A binder for this site on 3-deoxy-manno-octulosonate cytidylyltransferase, an enzyme from the Bacteroidota/Chlorobiota group, has to cover greasy side chains that lie among charges of both signs. Burying the former without stranding or repelling the latter is the chemical problem. The binder here is a nanobody, and residues are numbered sequentially along each chain rather than by an antibody scheme. All structures and changes in binding come from computation, not experiment.

Target sequence: MKFLGIIPARYASTRFPGKPLADMDGRPMIRRVYEQVIETVDRLYVATDDARIEAAVKAFGGEVVMTSEAHRSGTDRCHEACTKVGEEFDVVINIQGDEPFIRPQQIERLKECFSSPEVQIATLAKAFAKDGDFEATLFNPNTPKVVMNKNGDALYFSRSIIPYIRGKIHTEWLAQHVFYKHIGLYAYRADVLSKIARLPQSSLEQAESLEQLRWLENGYRIRVGITEQETIGIDTPDDMERAIAFLRSRAK

Starting nanobody: QVKLEESGGGLVQAGGSLRLSCAASGRIYRIILMGWFRQTPGKERELVAAISSNGGFTHYADSVKGRFTISRDNAKSTVYLQMNSLKPEDTAVYYCAALLRGEPKNYWGPGTQVTVSS

Computed backbone of the complex, before any changes:
């Protein structure tokens, strides 16, 4: 089975223009991501629409594919990159180029899901810790939760706490049930990626602001790999940006 | 809110070692990252090392890799910086900092002086 890694990266962002090129201890952030995952896949490409990102990737010896600036999602950019690479791959792994906390073990766990030939799409989840601030983590709507069937396929993802524990107060819920935090890292069979890239935005996707609900709503199965790896425990885009700023040696 | 208290600074000869400690108290369950920054007169504070609240992520400035080790107490939100093979260039005020979930600014300790003599 051949795995293609794609790191979609764009310069444009309202909050952090040039984020993939942000300096992290003398090296661009995209380089850290690239180096963390290069040994986990058969081929790895950065997919970008920006010549500055292309130049930076080439400068450290990485592979890059130029893609359309019109893409509105990393999924769509991954699909275009897959078609342009020209070599056949069984599975495409979408690796976010602006999240430097990625671990090789997360990629390896994601790949293991495809040992089952029926798997179309795979993602990861981790059990919520029994200690800590339940109100700030479990109840936080910026932390997607996932519930699965007995085969490990997702039944639903939600910003709400799922499942509900009837007859118990919230402080008792973790004692009654193992809740799962969704980790937004995806892999797709190459043929499935081409199909889901054509799907219009769906009703549940719009309501929850969760792209994967488009795929579930259209009948695609999503296998959920359970991982023990959680690098930093960041639940929101705002906290992610603050963490990155903290690490760039100019923390406020 | 969180309160940070550093200890362990002092004077040491080049090639020596020091261990800094940072004890956090208050709403410590909201901490995402803790780290050590240092500042020399006339320069901006610079990150030395950082560790996530769960210990699963560490990060080091290039200037200290292989010489400094950041770690944490499993039972408490105390973070340590083991500084080995110290150089005169490491002379600075060392500050502990914490980033809290949902908060726009970092929390800082008062700082501890580290002086490395040649």
């Amino acid at each position: 089975m051949k795995f293609l890694g794609i790191i979609p990266a764009r310069y444009a962002s309202t909050r952090f223009p040039g984020k993939p090129l942000a300096d992290m201890d003398g090296r661009p952030m995209i380089r850290r991501v690239y180096e963390q995952v290069i040994e986990t896949v058969d081929r790895l490409y950065v997919a970008t629409d920006d010549a500055r990102i292309e130049a930076a990737v080439k400068a450290f010896g990485g592979e890059v594919v130029m893609t359309s600036e019109a893409h509105r999602s990393g999924t769509d950019r991954c699909h275009e990159a897959c078609t342009k690479v020209g070599e056949e791959f069984d599975v495409v792994i979408n690796i976010q180029g602006d999240e430097p906390f990625i671990r090789p073990q997360q990629i390896e766990r994601l790949k293991e899901c495809f040992s089952s030939p029926e798997v179309q799409i795979a993602t990861l989840a981790k059990a919520f810790a029994k200690d800590g601030d339940f109100e700030a983590t479990l109840f936080n709507p910026n932390t997607p939760k996932v519930v699965m069937n007995k085969n490990g396929d997702a039944l639903y993802f939600s910003r709400s706490i799922i499942p509900y524990i009837r007859g118990k107060i919230h402080t008792e819920w973790l004692a009654q049930h193992v809740f799962y935090k969704h980790i937004g890292l995806y892999a797709y069979r190459a043929d499935v990626l081409s199909k889901i890239a054509r799907l219009p935005q769906s009703s549940l996707e719009q309501a929850e602001s969760l792209e994967q609900l488009r795929w579930l709503e259209n009948g695609y199965r999503i296998r959920v790999g359970i991982t023990e790896q959680e690098t930093i425990g960041i639940d929101t885009p705002d906290d992610m940006e603050r963490a990155i700023a903290f690490l760039r040696s100019r923390a406020k | 809110q969180v309160k940070l208290e550093e200890s362990g600074g002092g004077l040491v000869q080049a090639g020596g070692s020091l261990r800094l400690s940072c004890a956090a108290s208050g709403r410590i369950y909201r901490i995402i990252l803790m780290g050590w920054f240092r500042q020399t007169p006339g320069k901006e504070r610079e990150l030395v090392a950082a560790i996530s609240s769960n210990g699963g992520f560490t990060h080091y400035a290039d200037s200290v890799k292989g010489r400094f080790t950041i770690s944490r107490d499993n039972a408490k939100s105390t973070v340590y910086l083991q500084m080995n093979s110290l150089k005169p260039e490491d002379t600075a005020v060392y500050y502990c900092a914490a980033l809290l979930r949902g908060e726009p600014k970092n929390y800082w300790g008062p700082g501890t002086q580290v002086t490395v003599s040649s």

In the starting model, binder L33, F37, A97, L99 and N106 surround F246 on a target helix. Binder I32, S52 and F57 meet I232 on a target loop, while binder R101 pairs with target D235. Each round edits the template, meaning the best design so far, and is judged against it. Edits always name binder residues.

Round 1 introduces S52E/G102K, which is predicted to weaken binding. In CDR2, S52 donates a hydrogen bond to the backbone of target T231 and rests against I232. Glutamate loses both contacts and brings its negative charge near target E230, a plausible source of repulsion. In CDR3, K102 keeps the backbone bond that glycine made to target D239. Suspicion falls on S52E, although the edits are not separated.

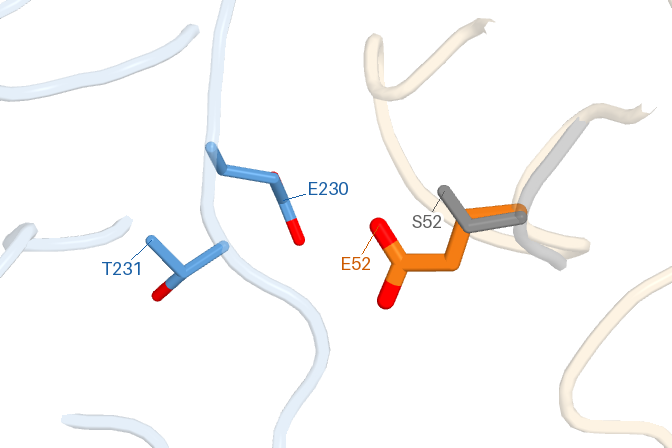
S52E near target E230 and T231, with the old binder laid onto the new pose; in close-ups the old side chain is gray, the new one orange and target residues blue. These views use one predicted model apiece and draw its polar contacts as dashes; the description keeps to bonds found in a majority of the models.

Round 2, Y29D/L99I, is predicted to be neutral. In CDR1, an aromatic contact with target D133 gives way to two neighboring acids. In CDR3, isoleucine still meets target A243 and F246 but no longer reaches R242. These apparent losses cost little, and the template stays.

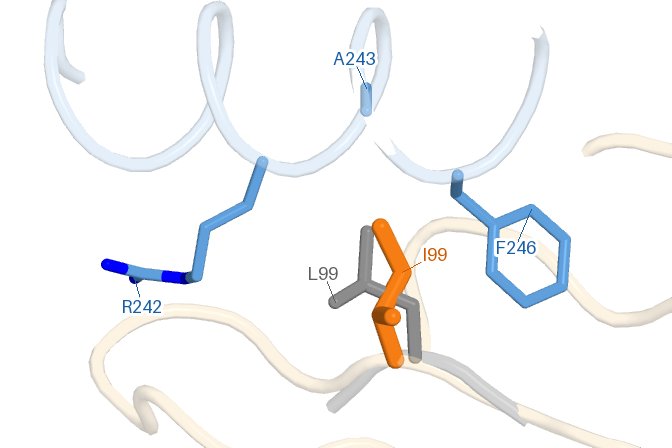
L99I beside target R242, A243 and F246.

With R101K/E103Q in round 3, the modelled interface improves. Lysine keeps the CDR3 salt bridge to target D235 and lies against G233, whereas arginine lay against A136 and T137. Binder Y29 now contacts those two residues, and binder R30 loses its salt bridge to target D133. Position 103 bonds to target R242 through its backbone, which works with either side chain. The slimmer lysine may fit better beside the target loop, but the credit belongs to the pair. Both edits enter the template.

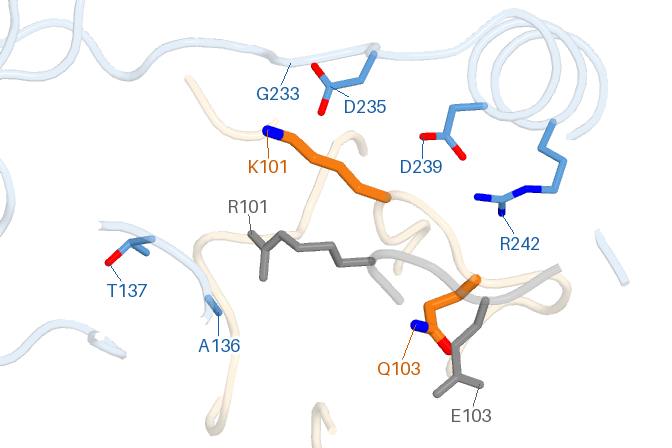
R101K/E103Q with target A136, T137, G233, D235, D239 and R242.

Round 4 tries G35R/T58M, and the modelled interface deteriorates sharply. In the template, G35 of CDR1 only grazes target F246, and T58 of CDR2 only grazes target R32. The variant cannot be placed reliably, so its contacts are unknown. A glycine this near the phenyl ring may leave no room for a long, charged replacement.

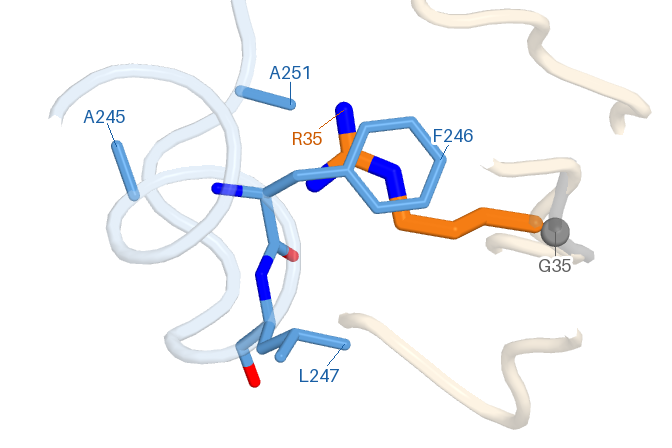
G35R near target A245, F246 and L247, with the variant laid onto the earlier design's pose.

N54I/L99Q, in round 5, is computed to be highly unfavorable. In the template, N54 of CDR2 hydrogen-bonds to the backbone of target F101 and nestles among R103, E230 and I232. Isoleucine has no amide with which to make that bond. Glutamine, meanwhile, replaces a leucine that covers target R242, A243 and F246. Either edit could be costly, and no dependable pose emerges to distinguish them.

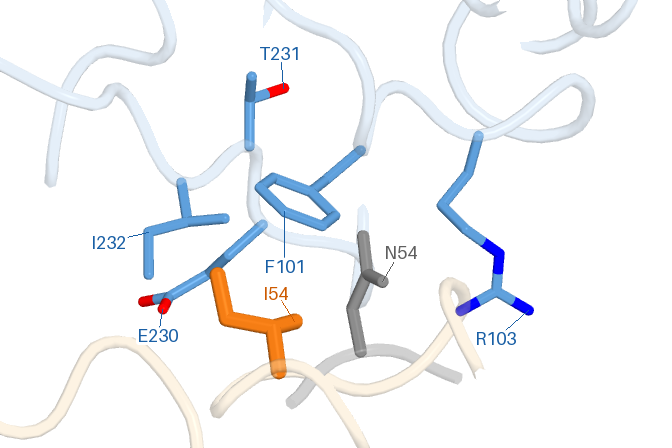
N54I among target F101, R103, E230, T231 and I232.

Round 6 combines M34E with the reversion K101R and is predicted to be deleterious. The restored arginine only brushes the target, losing the D235 salt bridge and the close contact with G233, while binder Y29 leaves target A136 and T137. This is consistent with lysine fitting better. Position 34 in CDR1 hardly meets target F246 before or after, but it usually points into a nanobody's core, where an acid could be disruptive.

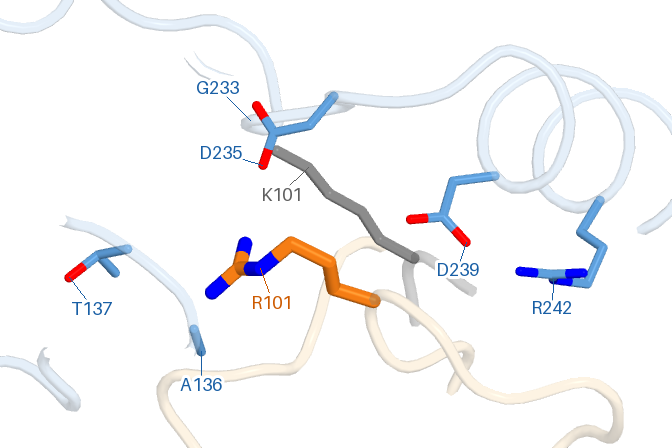
K101R with target A136, T137, G233, D235 and D239.

In round 7, L33I/L99Y is predicted to weaken binding greatly. L33 of CDR1 spans target F101, A243, F246 and L247, whereas isoleucine, which branches closer to the backbone, keeps only F246 and L247. Tyrosine at 99 gains a hydrogen bond to target D239 and retains R242 and F246, but it too leaves A243. Poorer coverage of this helix may outweigh the new polar bond.

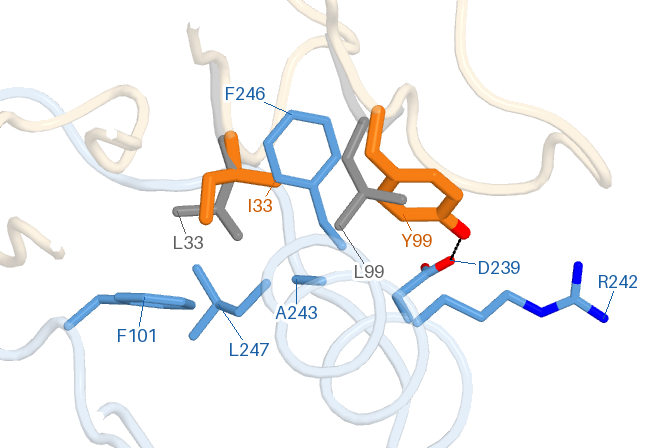
L33I/L99Y with target F101, D239, R242, A243, F246 and L247.

R30S/F57W, the pair in round 8, is predicted to strengthen binding. Position 30 in CDR1 has no lasting contact either way. In CDR2, tryptophan keeps phenylalanine's contacts with target F101 and L247 but gives up M24 and R32. Nearby, binder G56 gains a backbone hydrogen bond to target R103, binder L33 reaches I232, and framework L47 meets target D25. CDR1 also lets go of target D133. The larger ring may help by reseating its neighbors, though its effect is not isolated. Both edits are carried forward.

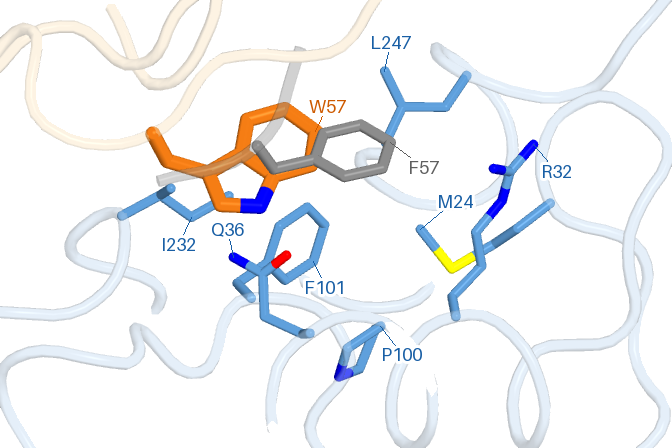
F57W with target M24, R32, F101, I232 and L247.

Round 9 makes M34E/S53G, and the modelled interface deteriorates. Neither position does much directly: residue 34 still skims target F246, and glycine at 53 in CDR2 comes just within reach of target I232. Yet the pose shifts, and binder L33, L47 and G56 lose the contacts gained in round 8. An indirect effect, perhaps from burying the glutamate, could account for this.

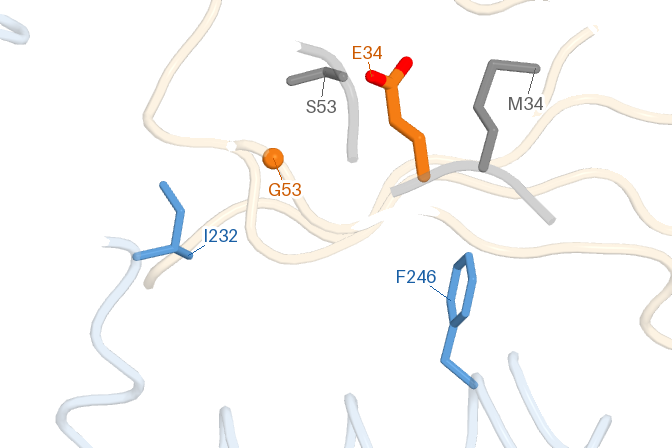
M34E/S53G near target I232 and F246.

M34E/W57F in round 10 is computed to be unfavorable. Phenylalanine holds target F101 and L247 and regains R32, while E34 remains marginal to the interface. The same contacts of binder L33, L47 and G56 disappear. Since they also vanished in round 9 with tryptophan present, the smaller ring cannot be singled out. M34E is common to both setbacks and to round 6.

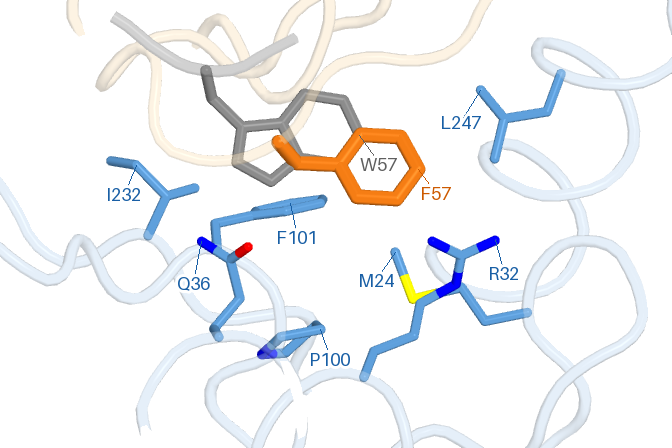
W57F with target R32, F101, I232 and L247.

Round 11, A97F/K101H, is predicted to be strongly deleterious. A97 in CDR3 already sits against target F246, so a phenyl ring there may be too bulky. Histidine is shorter than lysine and mostly uncharged at neutral pH, making it a poor partner for target D235. Both explanations are inferences, since the variant has no trustworthy pose.

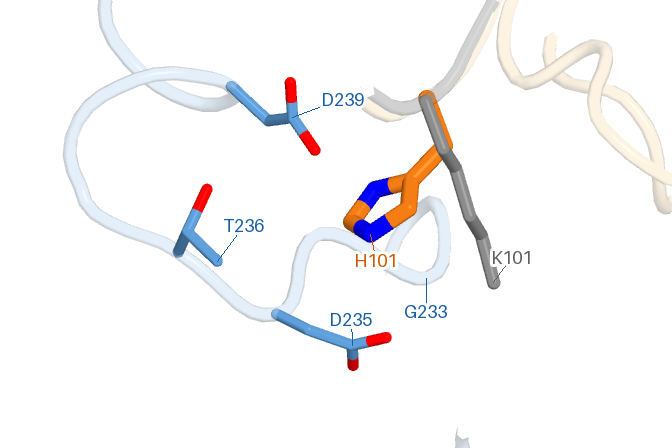
K101H near target G233, D235 and D239, with the variant laid onto the earlier design's pose.

With L33I/K101A in round 12, the modelled interface deteriorates severely. In the template, L33 joins target I232 to A243 and F246, and K101 pairs with target D235. Alanine cannot form that salt bridge, and isoleucine alters the hydrophobic fit. The binder's placement becomes uncertain, leaving each edit's share unknown.

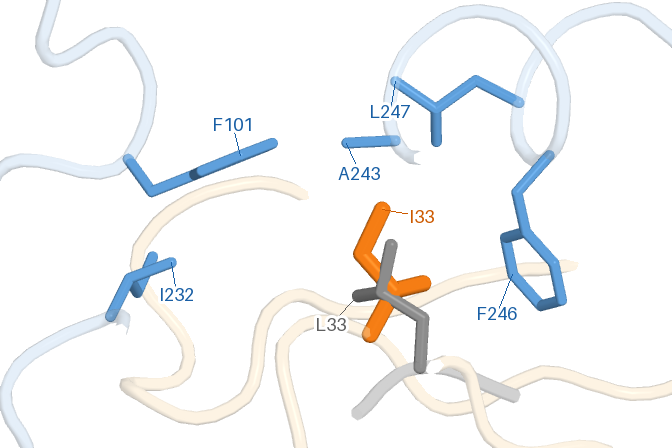
L33I among target F101, I232, A243, F246 and L247.

Round 13 tests A50T/L100E, which is predicted to leave binding about the same. In CDR2, threonine turns alanine's glancing approach to target F246 and L247 into real contact. In CDR3, leucine only skirts target D239, and glutamate finds no regular partner. Either both effects are small or they cancel, and neither edit is kept.

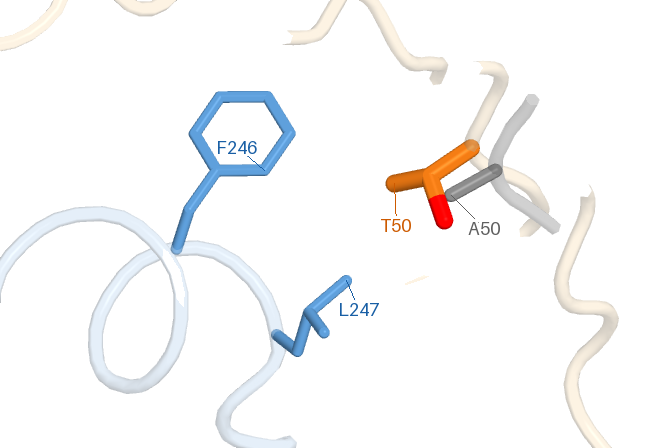
A50T beside target F246 and L247.

S53G/L99R, in round 14, is predicted to be beneficial. Neither serine nor glycine at 53 holds a contact. Arginine at 99 preserves leucine's contacts with target R242, A243 and F246, despite putting a positive charge near R242. Its methylene chain may stand in for leucine, and glycine may relax CDR2, but the contacts do not explain the gain. The pair joins the template.

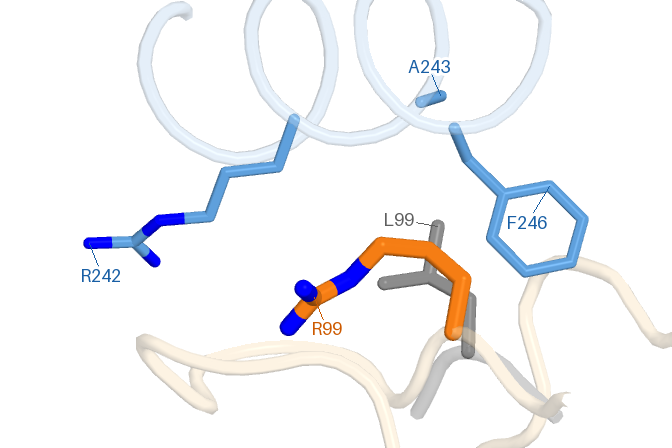
L99R beside target R242, A243 and F246.

Round 15 brings G56S/P104K, computed to be very unfavorable. Locally, little changes: residue 56 keeps its backbone bond to target R103, and residue 104 remains at the fringe of target R242. Elsewhere, binder I32 and L33 both lose target I232, and R99 loses A243. Glycine permits unusual backbone angles and proline restricts them, so replacing both may reshape CDR2 and CDR3 and loosen the hydrophobic center.

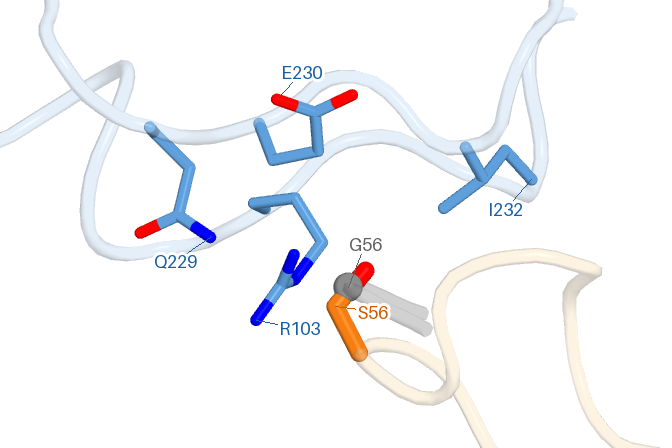
G56S near target R103, Q229, E230 and I232.

The best design is the template from round 14, carrying R30S/S53G/F57W/L99R/R101K/E103Q. Its interface is modelled with confidence, and it is predicted to bind far more strongly than the starting nanobody.

Final nanobody: QVKLEESGGGLVQAGGSLRLSCAASGRIYSIILMGWFRQTPGKERELVAAISGNGGWTHYADSVKGRFTISRDNAKSTVYLQMNSLKPEDTAVYYCAARLKGQPKNYWGPGTQVTVSS

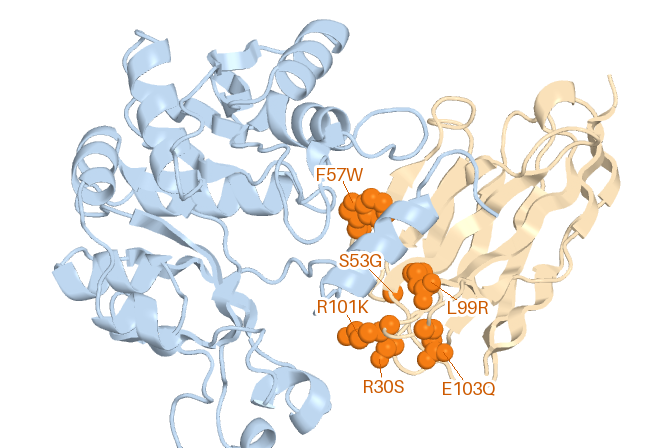
The final complex, with the target pale blue, the binder pale orange and side chains that differ from the start as orange spheres.

Against this target, the predictions favor close hydrophobic coverage of I232, A243, F246 and L247. On the binder, that means I32 and leucine at 33, small residues at 35 and 97 beside target F246, and tryptophan at 57 against target F101, R103 and L247. Binder position 99 does well with leucine, isoleucine or arginine, all of which reach target A243 and F246. Around this center, the favored design uses lysine at 101 for target D235, D62 for target R27, small polar S52 and N54 along the target's E230–I232 loop, and the backbones of G56 and G102 for target R103 and D239.

The predictions argue against acids at binder positions 34 and 52, bulk at 35 or 97, isoleucine at 33 or 54, glutamine or tyrosine at 99, and giving up K101, G56 or P104. Because every edit came with a partner, these preferences are best supported where they recur, as at positions 33, 34 and 101.